The site on this topoisomerase C-terminal repeat-containing protein from Bacilli mixes aromatic and aliphatic side chains with lysine-rich loops. A binder has to cover the nonpolar surface while accommodating the charges and backbone polar groups beside it. The starting design is a helical minibinder of 75 residues.

Target: MGSCPLCGQAVVDRKKFYGCQGYQTGCKFTLPKTLLGKKLSSAVVKKLLSGKESGLLKGFVSKKGKRFDARLRLENGSIAFTFPEGAAKREKT

Starting binder: MSIEEEFERIYRRFKRRIREIARERRGRRRELERIESEIFRFEYRFIHDAEDRVVDRFLRRVEELLAMVADIYFD

Backbone model:
Amino acid sequence: MGSCPLCGQAVVDRKKFYGCQGYQTGCKFTLPKTLLGKKLSSAVVKKLLSGKESGLLKGFVSKKGKRFDARLRLENGSIAFTFPEGAAKREKT
Amino acid sequence: MSIEEEFERIYRRFKRRIREIARERRGRRRELERIESEIFRFEYRFIHDAEDRVVDRFLRRVEELLAMVADIYFD
């Protein structure tokens, strides 16, 4: 999949997640295969591991069922959302 | 204490923190980002060492926490 942002070792496809091969030597980095109702494509995962922000992904679902769109990035080894301008400030109807 | 019990206690603490932020109704973008990062580190701690059946439960719990954070962004 790509290089781990925490230790630089290979990130590999596991049964239920993507994990760093360095876990045997102490690295705990993982990425989910599904996030908030969306399956993360291998292309998205590879883009995140390269240090780049993904394209706009549509159709994430919150706990109350609110649908939203966002780009993904990695920040300190954790997934972070980047929302389109103004999207996160809209009131729920 | 078992690994499952420890995970469940921390999970409940995250739920409580997220619900408290939801009640405050302020723009707390940085606190939400911090909680998201902490949730992923919480997952890191357990998932590599857990058996597949337990991994499924942990992943569902993490997903629920992230979905609750998303509610606050759009509430």

All structures and binding outcomes here are computed, not measured. Each candidate is made from, and compared with, the parent sequence, meaning the best design so far. Mutations always refer to the binder.

The first candidate combines Glu63→Arg and Asp71→Thr, and predicted binding is much weaker. In the parent sequence, these helix 3 residues hydrogen-bond to the target: Glu63 to the backbone of Leu36 and Gly37, and Asp71 to Ser62 and the backbone of Lys63 and Lys64. Carboxylates plausibly suit these loops, but the candidate cannot be placed reliably, and neither mutation can be blamed alone.

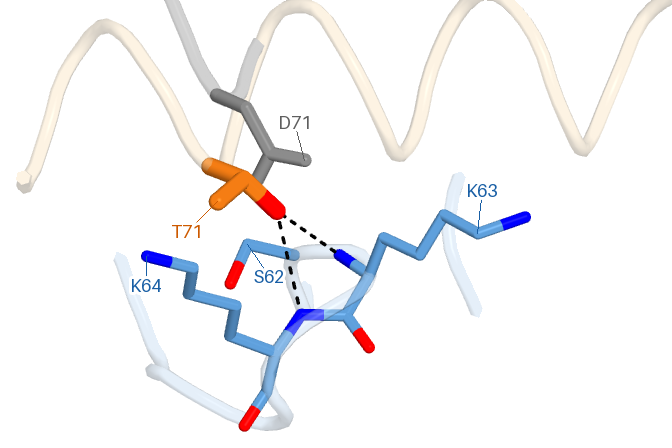
Asp71→Thr is shown with target Ser62, Lys63 and Lys64, with the old side chain gray, the new one orange and target residues blue. Throughout, dashed lines are the polar contacts of just the one model drawn; only those that persist from model to model count as bonds in the text.

Ser37→Pro with Tyr73→Met gives weaker predicted binding. Binder Ser37 originally grazes target Ser78, and Tyr73 rests on target Phe83. The new arrangement is uncertain, so distortion of helix 2 by proline and loss of aromatic packing are only possibilities.

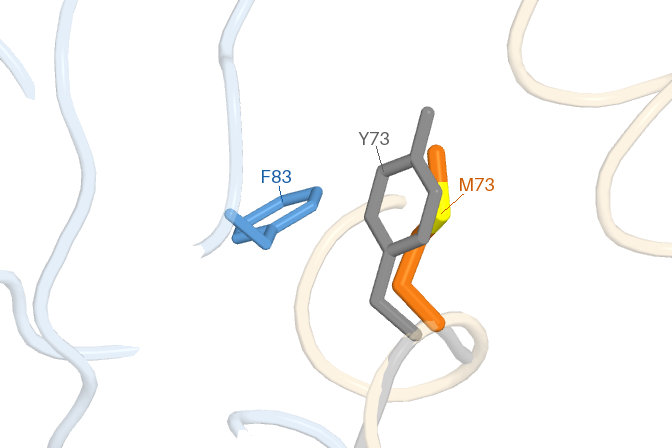
Tyr73→Met is shown beside target Phe83.

Arg29→Met leaves predicted binding about the same. This helix 2 position exchanges marginal contact with target Phe81 and Phe83 for packing against target Glu91. The trade brings no evident advantage and is not kept.

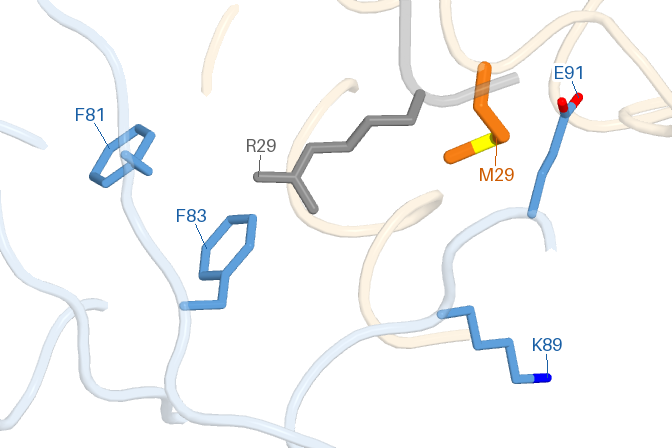
Arg29→Met appears with target Phe81, Phe83, Lys89 and Glu91.

With Glu33→Gln, predicted binding is essentially unchanged. The helix 2 glutamate only brushes target Arg73, and glutamine finds no lasting partner. The starting design remains the parent sequence.

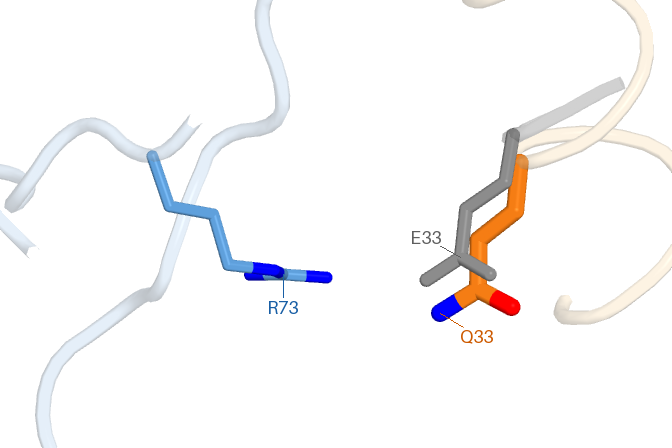
Glu33→Gln is shown with target Arg73.

Tyr44→Asn makes predicted binding much stronger. On helix 2, tyrosine lies against target Lys28, Phe29 and Thr30 and hydrogen-bonds to the backbone of target Gly77. Asparagine keeps the Lys28 and Phe29 packing and instead hydrogen-bonds to Thr30, suggesting that a compact amide fits this loop better than a bulky ring. Although binder Asp52 loses its salt bridge to target Lys15, this candidate becomes the parent sequence.

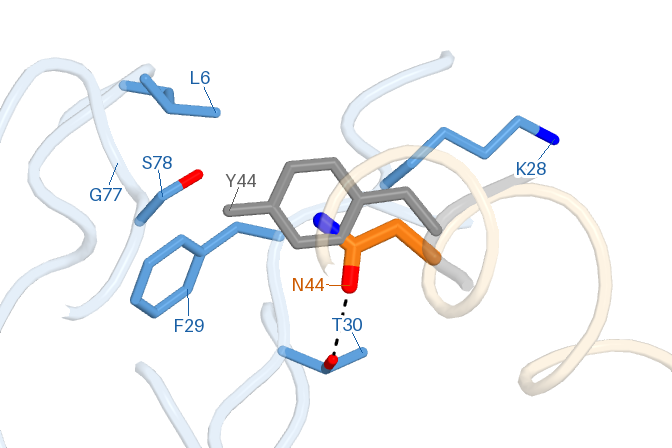
Tyr44→Asn is shown among target Lys28, Phe29, Thr30 and Gly77.

Arg25→His has little effect on predicted binding and is not retained. Either side chain at this binder loop position only skims target Arg90, consistent with a peripheral role.

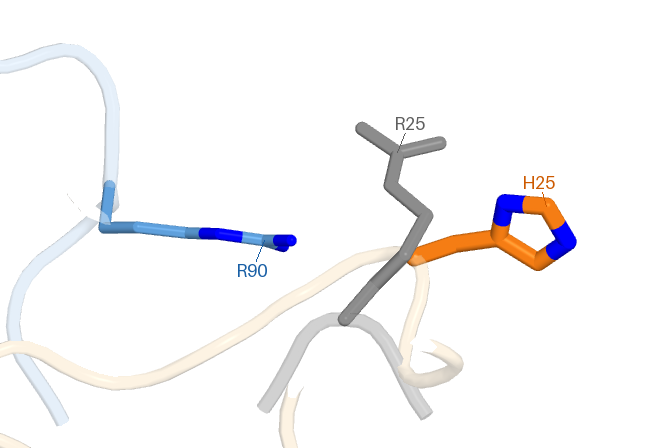
Arg25→His appears with target Arg90.

When Glu8→Arg accompanies Ala70→Met, predicted binding is stronger. Binder position 8, on helix 1, has no persistent target contact in either form. On helix 3, Ala70 meets target Ser62 and Phe68, whereas methionine also reaches target Leu36, Phe81 and Phe83. Fuller coverage of this hydrophobic patch is the likely explanation, though neither mutation is tested alone. Both enter the parent sequence.

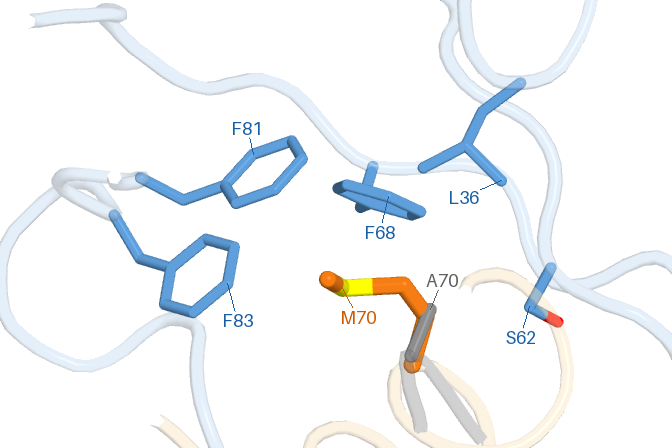
Ala70→Met is shown with target Leu36, Ser62, Phe68, Phe81 and Phe83.

Val55→Ala yields much weaker predicted binding. Valine on helix 3 packs against target Lys16, which alanine hardly reaches. Nonpolar contact with the lysine's hydrocarbon chain may matter here, and new contacts from binder Asp52 to target Lys15 and Lys16 do not compensate.

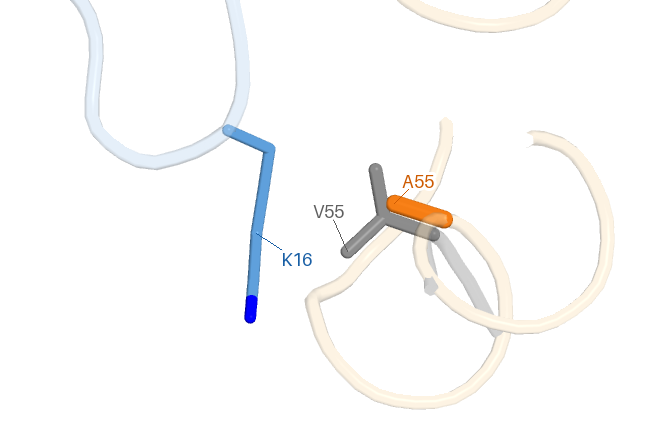
Val55→Ala is shown beside target Lys16.

After Ile72→Leu, predicted binding is much weaker. Neither isomer makes sustained contact with the target from this helix 3 position, so direct contacts do not explain the loss.

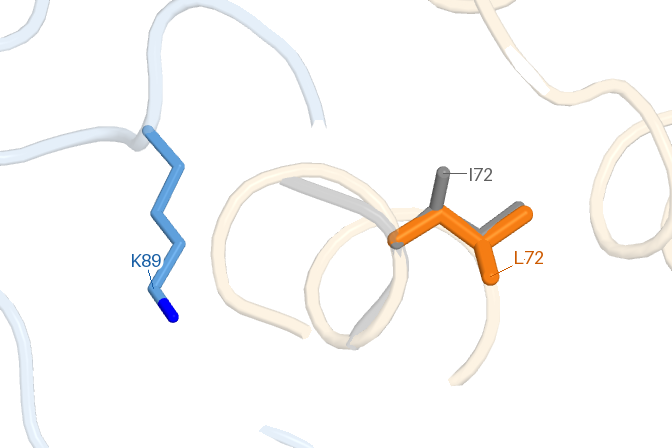
Ile72→Leu appears with target Lys89.

Pairing Ala67→Gly with Phe74→Leu, both on helix 3, makes predicted binding far weaker. Glycine keeps the backbone hydrogen bond to target Lys63 but loses alanine's packing on target Ser62 and Lys63. Leucine touches target Lys66 and Phe68 but gives up the ring's contacts with target Phe83, Ala87 and Ala88. This candidate alone cannot separate the effects.

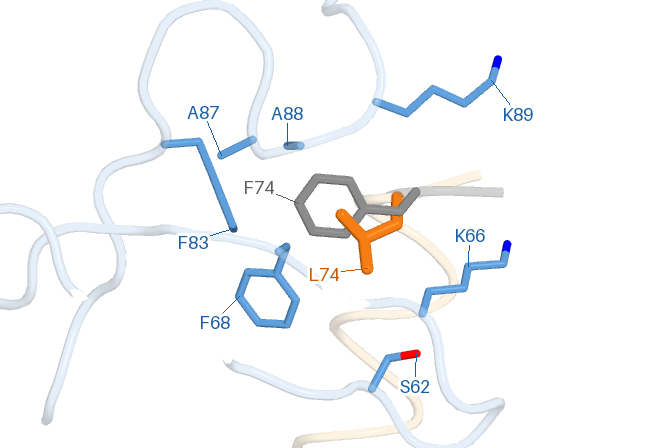
Phe74→Leu is shown with target residues including Ser62, Phe68, Phe83 and Lys89.

Phe74→Leu by itself also gives far weaker predicted binding, so the glycine is not needed for a large loss. The same ring contacts disappear, binder Met70 again leaves target Ser62, and binder Asp71 loses its hydrogen bond to the backbone of target Lys63. The ring may therefore help seat this whole end of helix 3.

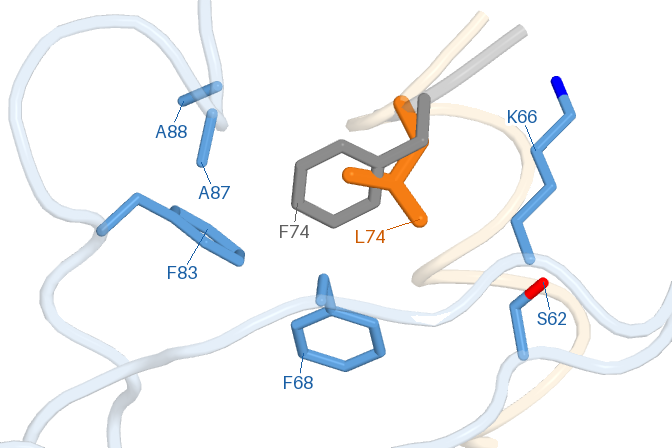
Phe74→Leu is shown among target Lys66, Phe68, Phe83, Ala87 and Ala88.

For Glu43→Leu with Ala67→Gly, predicted binding stays about level. Binder position 43, on helix 2, loses a faint contact with target Thr30, while Gly67 preserves the backbone hydrogen bond to target Lys63. Alanine's methyl group appears dispensable, unless the mutations offset each other. Neither is carried forward.

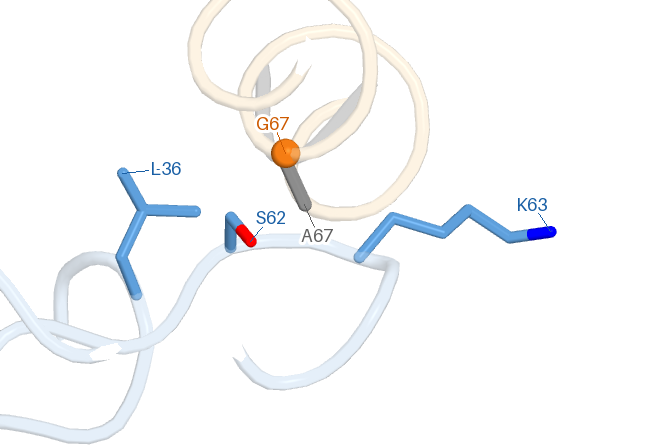
Ala67→Gly appears with target Leu36, Ser62 and Lys63.

Ile47→Leu together with Ala67→Gly results in weaker predicted binding. Like isoleucine, leucine on helix 2 contacts target Phe17 and Thr30, and Gly67 keeps its backbone bond. However, binder Glu63 and Asp71 lose hydrogen bonds to the target backbone at Gly37 and Lys63, respectively. Since glycine is tolerated in the preceding candidate, altered branching at position 47 is the likelier cause, although it is not isolated.

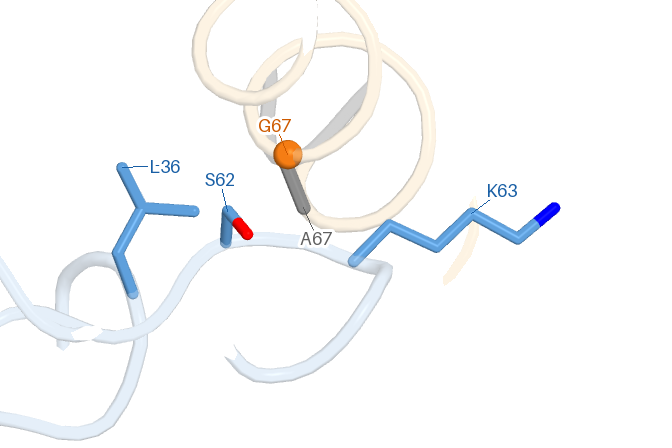
Ala67→Gly is shown near target Leu36, Ser62 and Lys63.

With Ile47→Tyr, predicted binding becomes much weaker. Tyrosine retains contact with target Phe17 but not Thr30, and the binder's neighboring His48 loses its hydrogen bond to the backbone of target Lys28. The site seems to select for isoleucine's shape, with no benefit from added bulk.

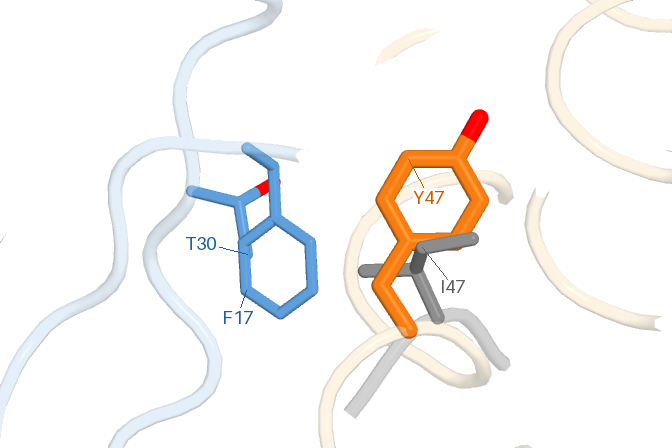
Ile47→Tyr is shown with target Phe17 and Thr30.

Phe74→Ala leads to far weaker predicted binding. Packing on target Phe68, Phe83, Ala87 and Ala88 vanishes, leaving a glancing contact with target Lys66. Together with the leucine result, this suggests that the patch needs a broad aromatic surface.

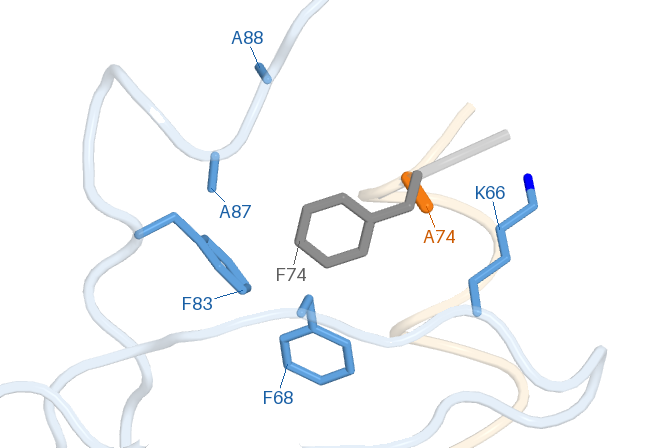
Phe74→Ala appears among target Lys66, Phe68, Phe83, Ala87 and Ala88.

The Arg26→Lys candidate shows weaker predicted binding. In this binder loop, arginine has no stable target partner and lysine only just reaches target Arg90. The charge is conserved, and the contacts offer no clear explanation.

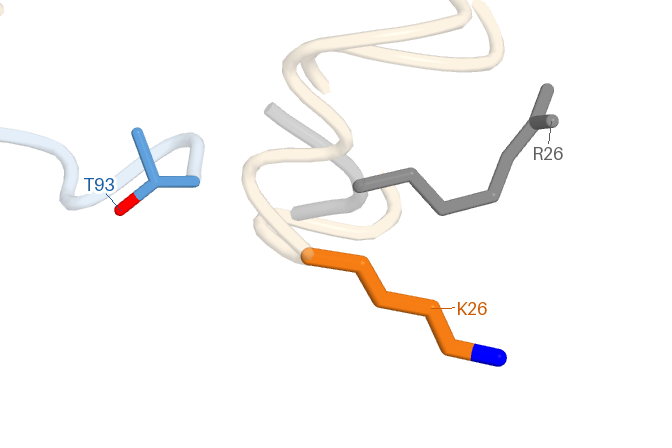
Arg26→Lys is shown with target Thr93.

Ile72→Val makes predicted binding much weaker. Unlike isoleucine, valine engages target Arg90 through packing and a backbone hydrogen bond, while binder Arg29 loses its bond to the backbone of target Phe81. Because leucine also fares poorly here, isoleucine may support the binder's own packing, though the contacts do not establish this.

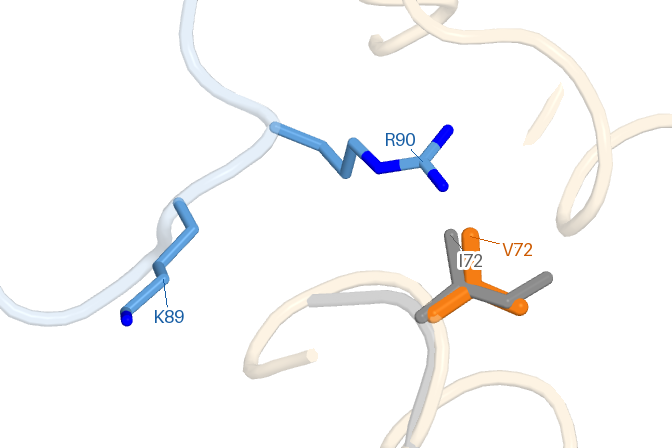
Ile72→Val appears with target Lys89 and Arg90.

The best design overall carries Glu8→Arg, Tyr44→Asn and Ala70→Met. Its predicted binding is much stronger than that of the starting design, and its interface is modelled with confidence.

Final binder: MSIEEEFRRIYRRFKRRIREIARERRGRRRELERIESEIFRFENRFIHDAEDRVVDRFLRRVEELLAMVMDIYFD

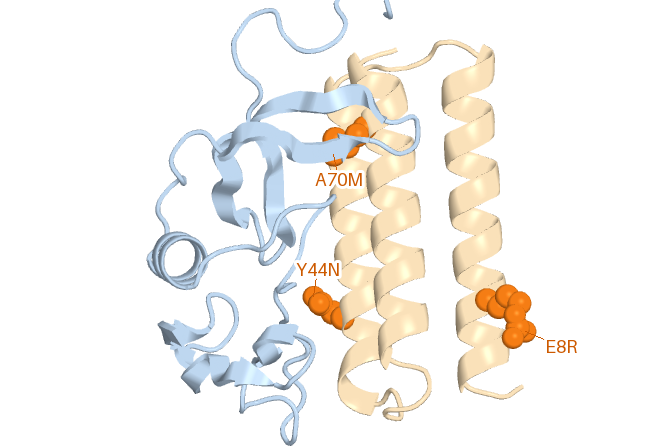
The final complex is shown with the target pale blue, the binder pale orange and the side chains that differ from the start as orange spheres.

The predictions favor a binder that engages this target through helices 2 and 3. On helix 2, they favor a compact polar Asn44 that hydrogen-bonds to target Thr30, and a β-branched Ile47 against target Phe17 and Thr30, with the binder's His48 bonded to the adjacent target backbone. On helix 3, they favor a nonpolar Val55 against target Lys16, and an aromatic Phe74, probably aided by the long side chain of Met70, over target Phe68 and Phe83. The binder's acidic Glu63 and Asp71, tested only together, appear worth keeping as hydrogen-bond partners for the target's loops.

The predictions disfavor tyrosine at binder positions 44 and 47, alanine at 55, and leucine or alanine at 74. They also argue for retaining the binder's Ile72 and Arg26, where even conservative mutations weaken predicted binding although neither original residue steadily touches the target.